The target is a DUF3077 domain-containing protein from Pseudomonas.

Target sequence: MNENTELKTIGYTPFNYSADRALFRVNGGVPIQEALERASDLLHLAHRLAEDAAFEKSTDRYACAAHFLLEMSKAVIDDVVKVITPRPAAESKKQSEAQ

Starting minibinder sequence: NEELKKLIKRARKTMKEEVKQWKEEVGKYANPDQRKFVDAFVEVIDEEIDKNFDDLEKLLDDDKLDEKKFKSFLKNSPLKVIDSPPLLFEIDDN

This is the structural model for those sequences.
Amino acid sequence: MNENTELKTIGYTPFNYSADRALFRVNGGVPIQEALERASDLLHLAHRLAEDAAFEKSTDRYACAAHFLLEMSKAVIDDVVKVITPRPAAESKKQSEAQ
Amino acid sequence: NEELKKLIKRARKTMKEEVKQWKEEVGKYANPDQRKFVDAFVEVIDEEIDKNFDDLEKLLDDDKLDEKKFKSFLKNSPLKVIDSPPLLFEIDDN
């Protein structure tokens, strides 16, 4: 594979926080098309569970599961946004000046 | 046929064991607040596995299931969201 065809997740995007500690993070090196397809799958399931929660008694577990899935999909999207966001020229200049 | 029935039984058992193992591994790192959401997710996925395999067995009983449909079923399973290669999520053990 060559560099021109493969935008990949950066990784280290943490999620599922409690007391300032994340339980999970997004893994780096996953092709962004695959990562976005999985985010779409996660959102599809979360959407279905939210719908089930709207129509059924004992909805707490559906809402909690949907919340988890939404955190996962959001973390993936946030990581991919970092990949496609232009990098500041100041950071590149800092590295060359710090010889 | 009988080979496909055996494969379906094995796949169901394997997927439920994988969900159980995933829950146990995550549980080593999760605090009580995090565990609430993980446990709810695991319960839903476990139910979805059984529902999906029950539907698959109905297709087999109706003679509407072939190996192509079975392979497609495995690729679209509920566990795929967290466990398909390349792995997209890791425990953050910092």

All structures and binding effects here are computed, so experiments might show something different.

## Round 1: Lys36 and Glu48

Problem: What follows from swapping Lys36 to Arg and Glu48 to Gln in the binder's second helix?

Solution: Predicted affinity is essentially unchanged, so the starting design remains the parent, the best so far. Arg36 only grazes target Cys64, where lysine packed, and Gln48 gives up a salt bridge to target Arg48. Both contacts may be dispensable.

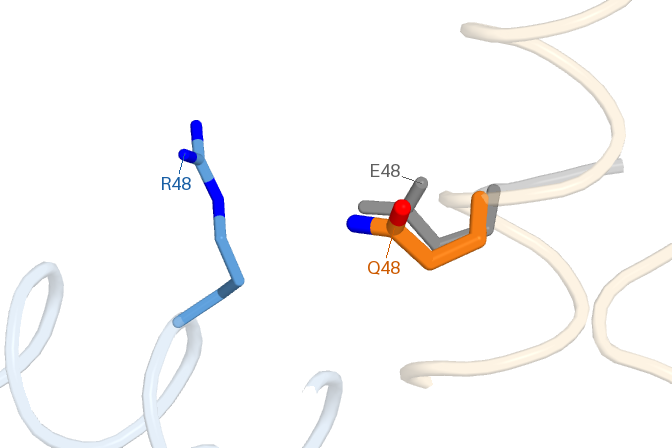
Glu48 to Gln near target Arg48, with the old side chain gray, the new one orange and the target blue. Here and below, any dashes link polar atoms that lie close in one sampled model; the text goes by what most predictions agree on, which may be fewer bonds.

## Round 2: Pro85

Problem: Does Pro85 to Glu, in the binder's fourth helix, matter?

Solution: The predicted effect is neutral, and the parent stays. Proline only brushes target Arg38, and glutamate finds no lasting partner.

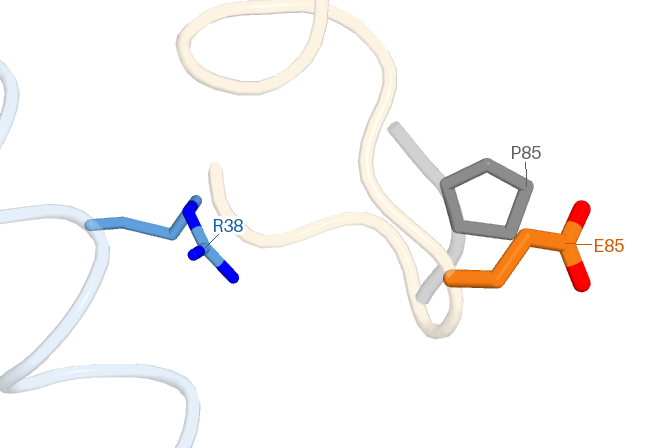
Pro85 to Glu beside target Arg38.

## Round 3: Phe41 and Phe89

Problem: How about Phe41 to Val in the second helix, with Phe89 to Tyr in the binder's strand?

Solution: Predicted affinity decreases. In the parent, Phe41 rests against target Phe68 and Leu69, and Phe89 sits among target Phe15, Leu42, Met72 and Val76. The variant cannot be placed reliably, but either lost bulk or an added hydroxyl could suit these oily sites poorly.

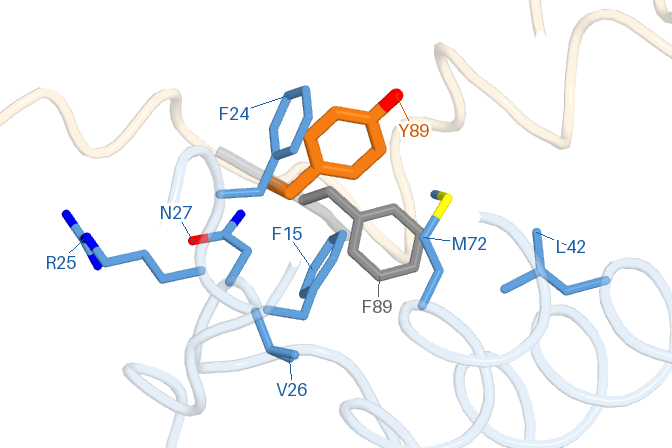
Phe89 to Tyr among target Phe15, Val26, Leu42 and Met72.

## Round 4: Lys36 and Glu47

Problem: What if Lys36 to Arg accompanies Glu47 to Arg on the same helix?

Solution: This pair is predicted to bind more weakly. Arg36 loses target Cys64, while Arg47 trades a salt bridge with target Arg61 for packing and a hydrogen bond with target Tyr62. Since round 1 tolerates Arg36, the charge reversal is the likelier cause.

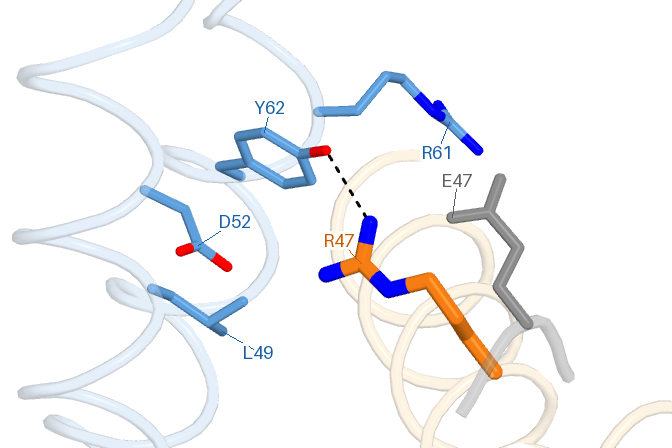
Glu47 to Arg near target Arg61 and Tyr62.

## Round 5: Phe41

Problem: What does Phe41 to Arg do alone?

Solution: Predicted affinity decreases sharply, and the binding arrangement becomes uncertain. A charge replaces the ring that meets target Phe68 and Leu69, probably a poor match for that nonpolar surface.

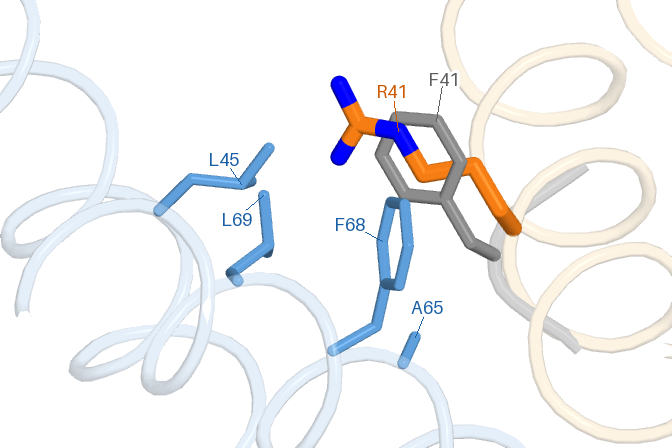
Phe41 to Arg, overlaid on the parent's pose, near target Phe68 and Leu69.

## Round 6: Val38 and Phe89

Problem: How does the binder fare with Val38 to Ile in the second helix and Phe89 to Asn?

Solution: The predicted effect is negative, with no dependable structure to inspect. Val38 only skims the target, whereas Phe89 fills a hydrophobic pocket. Small, polar asparagine is the more plausible cause, though neither swap is tested alone.

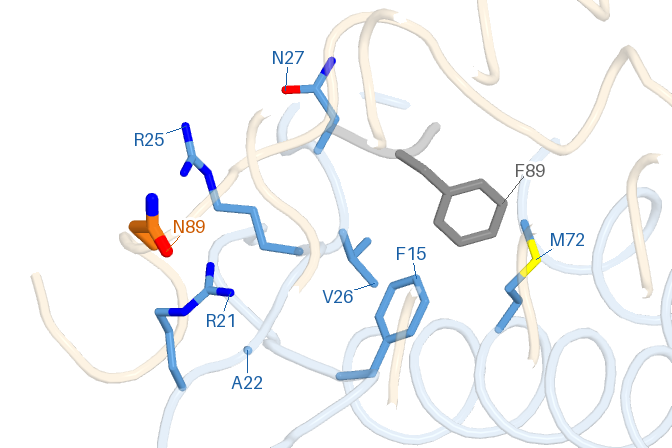
Phe89 to Asn, overlaid on the parent's pose, near target Phe15, Val26 and Met72.

## Round 7: Ile91

Problem: What comes of Ile91 to Pro in the strand?

Solution: Predicted affinity decreases, and the variant's placement is unclear. Ile91 lies against target Phe24, between binder residues that pair with the target's backbone. Proline lacks an amide hydrogen and restricts the chain, so it may distort that pairing.

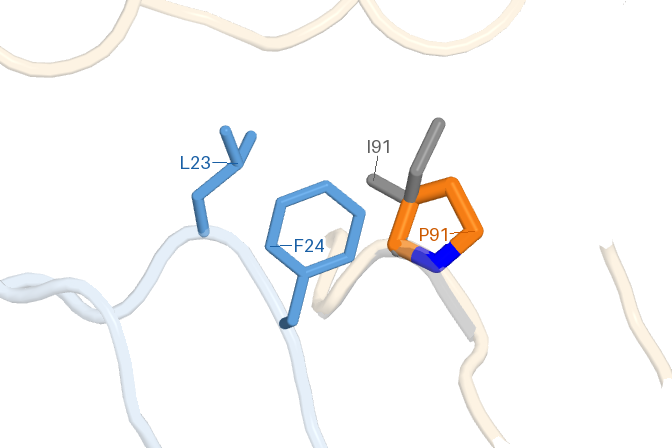
Ile91 to Pro beside target Leu23 and Phe24.

## Round 8: Phe37 and Phe41

Problem: Suppose the second helix takes Phe37 to Thr and Phe41 to Thr. What then?

Solution: The design is predicted to bind more weakly. Position 37 exchanges target Cys64 and His67 for Phe68; position 41 keeps target Phe68 but trades Leu69 for Ala65. Threonines probably cover this surface less fully, and they favor helices less.

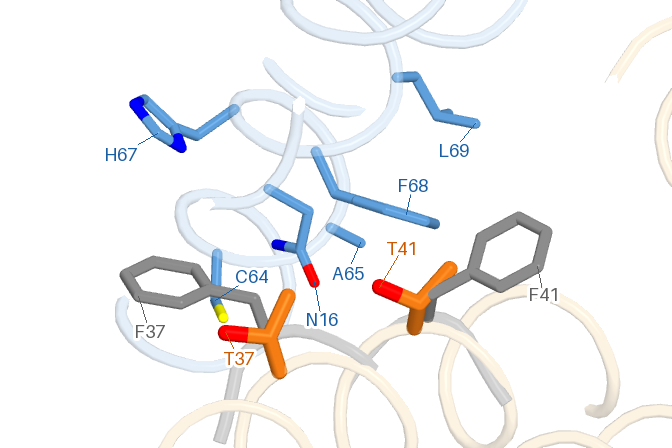
Phe37 to Thr and Phe41 to Thr facing target Cys64, His67, Phe68 and Leu69.

## Round 9: Lys51 and Glu90

Problem: What happens with Lys51 to Arg in the second helix and Glu90 to Lys in the strand?

Solution: Predicted affinity increases, and both swaps enter the parent. Local contacts do not explain it: Arg51 approaches the like-charged target Arg48, and Lys90 keeps a backbone hydrogen bond to target Arg25 but loses the salt bridge. Gains elsewhere may compensate, as binder Phe41 reaches target Met72 and binder Ser84 adds a hydrogen bond to target Arg38.

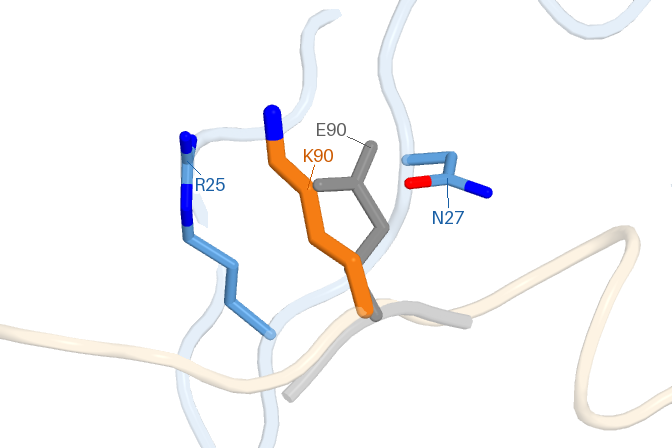
Glu90 to Lys near target Arg25 and Asn27.

## Round 10: Glu48 and Phe89

Problem: How does this parent respond to Glu48 to Asp with Phe89 to Trp?

Solution: The predicted effect is negative. Shorter Asp48 loses the bridge to target Arg48. Trp89 keeps target Phe15 and Met72 and gains Phe24, but leaves Val26 and Val76. The larger ring may fit poorly, although its contribution is not isolated.

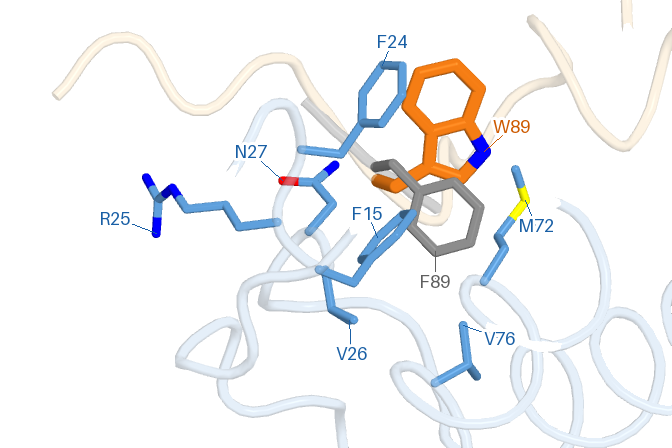
Phe89 to Trp among target Phe15, Phe24, Val26, Met72 and Val76.

## Round 11: Asp55 and Phe73

Problem: Do Asp55 to Lys and Phe73 to Tyr, in the second and third helices, matter?

Solution: The variant is predicted to bind more tightly and becomes the parent. Neither position holds a target contact before or after, leaving the cause unclear. Elsewhere, binder Pro85 gains target Met72, and binder Leu87 shifts from target Glu34 to Val30.

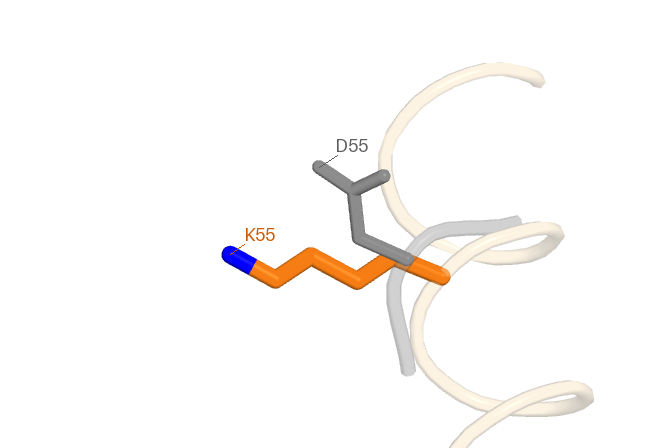
Asp55 to Lys, with no target residue near enough to draw.

## Round 12: Gln34

Problem: What does Gln34 to Phe do in the second helix?

Solution: The predicted effect is strongly negative. Glutamine hydrogen-bonds to the backbone of target Asn16 and Arg21. Phenylalanine lies against target Asn16, Tyr17, Ser18 and Leu23 but cannot make those bonds, suggesting that this loop needs a polar anchor.

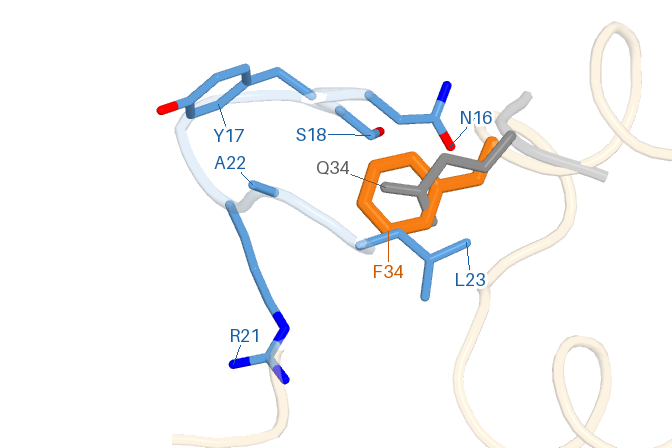
Gln34 to Phe beside target Asn16, Tyr17, Ser18, Arg21 and Leu23.

## Round 13: Glu48

Problem: What follows from Glu48 to Lys alone?

Solution: Predicted affinity increases, and the swap joins the parent. The bridge to target Arg48 goes, but lysine leans on target Leu45, and binder Arg51 no longer sits near target Arg48. Packing by the long side chain, unseen with Gln or Asp, and reduced repulsion may both help.

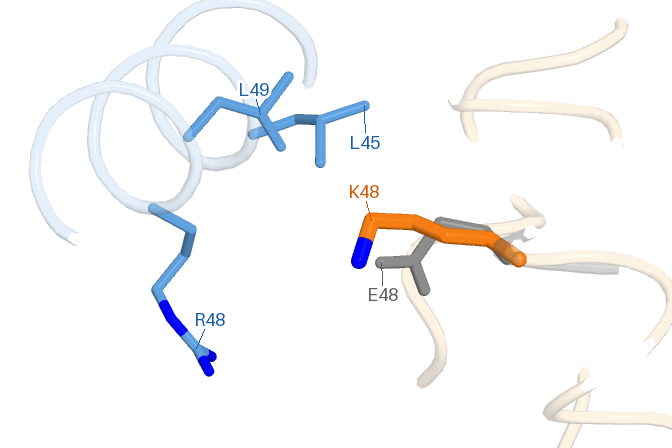
Glu48 to Lys near target Leu45, Arg48 and Leu49.

## Round 14: Asp83

Problem: How about Asp83 to Ala in the fourth helix?

Solution: Predicted affinity holds level, so the parent stays. A faint contact with target Arg38 disappears, and binder Ser84 moves from that arginine to target Leu42, apparently at little net cost.

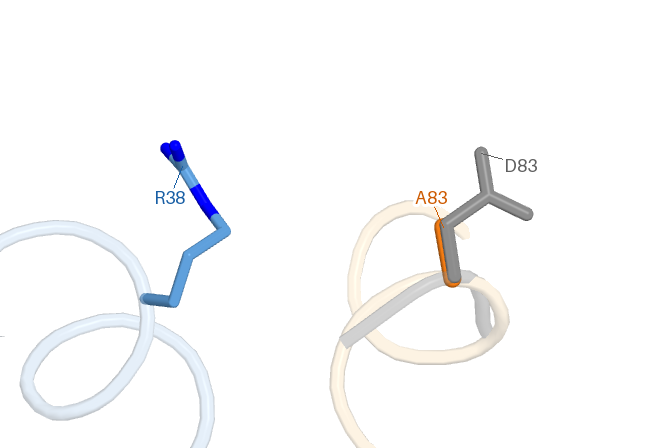
Asp83 to Ala beside target Arg38.

## Round 15: Ser72

Problem: What comes of Ser72 to Glu in the third helix?

Solution: The variant is predicted to bind about as tightly and is not kept. Neither side chain steadily engages the target.

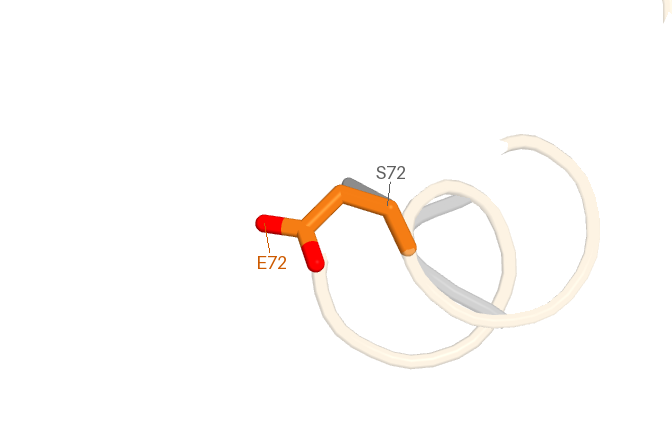
Ser72 to Glu, with no target residue within drawing range.

## Round 16: Ala40 and Val44

Problem: What if the second helix takes Ala40 to Phe and Val44 to Arg?

Solution: Predicted affinity decreases steeply. In the parent, Ala40 nestles against target Arg61, Cys64 and Ala65, and Val44 against target Leu49, Tyr62 and Ala65. No reliable arrangement emerges for the variant; crowding, buried charge or both could be responsible.

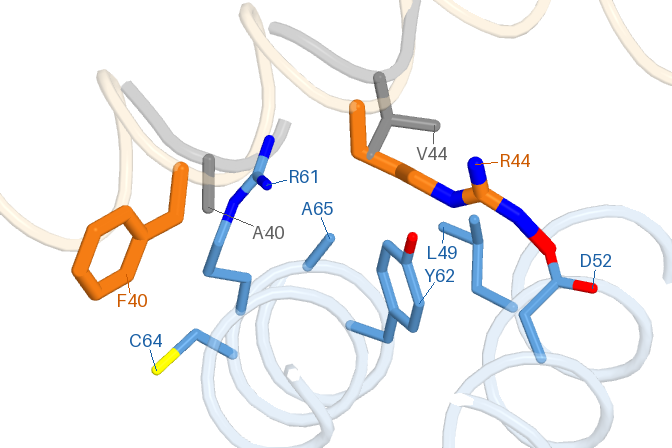
Ala40 to Phe and Val44 to Arg near target Leu49, Arg61, Tyr62, Cys64 and Ala65.

## Round 17: Ala40 and Leu79

Problem: How does Ala40 to Glu fare with Leu79 to Gly in the fourth helix?

Solution: The pair is predicted to bind far more weakly. Glu40 loses alanine's packing, and binder Lys36 and Phe37 leave target Cys64. Position 79 has no lasting target contact either way, but glycine could loosen its helix, so either swap may contribute.

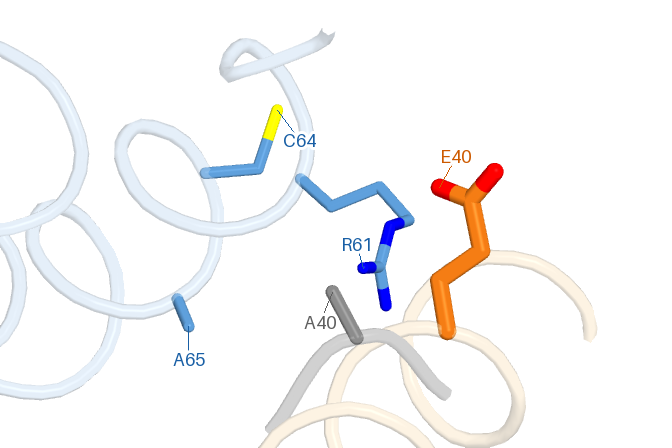
Ala40 to Glu near target Arg61, Cys64 and Ala65.

## What this target wants

The best design, from round 13, is predicted to bind far more tightly than the start. It carries Glu48 to Lys, Lys51 to Arg, Asp55 to Lys, Phe73 to Tyr and Glu90 to Lys.

Final sequence: NEELKKLIKRARKTMKEEVKQWKEEVGKYANPDQRKFVDAFVEVIDEKIDRNFDKLEKLLDDDKLDEKKFKSYLKNSPLKVIDSPPLLFKIDDN

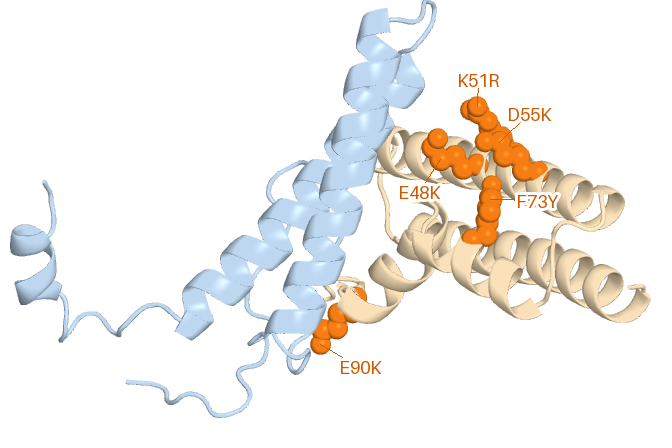
The final complex, with the target pale blue, the binder pale orange and the changed side chains as orange spheres.

The predictions favor a hydrophobic face on the binder's second helix: phenylalanine at 41 and, judging from paired swaps, phenylalanine at 37 with compact side chains at 40 and 44. Around it, they favor hydrogen-bonding Gln34, probably an acid at 47 facing target Arg61, and Lys48 against target Leu45. In the strand, they favor Phe89 in its pocket, Ile91 against target Phe24 and intact backbone pairing.

Salt bridges from binder positions 48 and 90 appear optional. The predictions argue against charge at 41, phenylalanine at 34 and proline at 91 and, less directly, against bulk or charge at 40 and 44 or a larger or more polar residue at 89.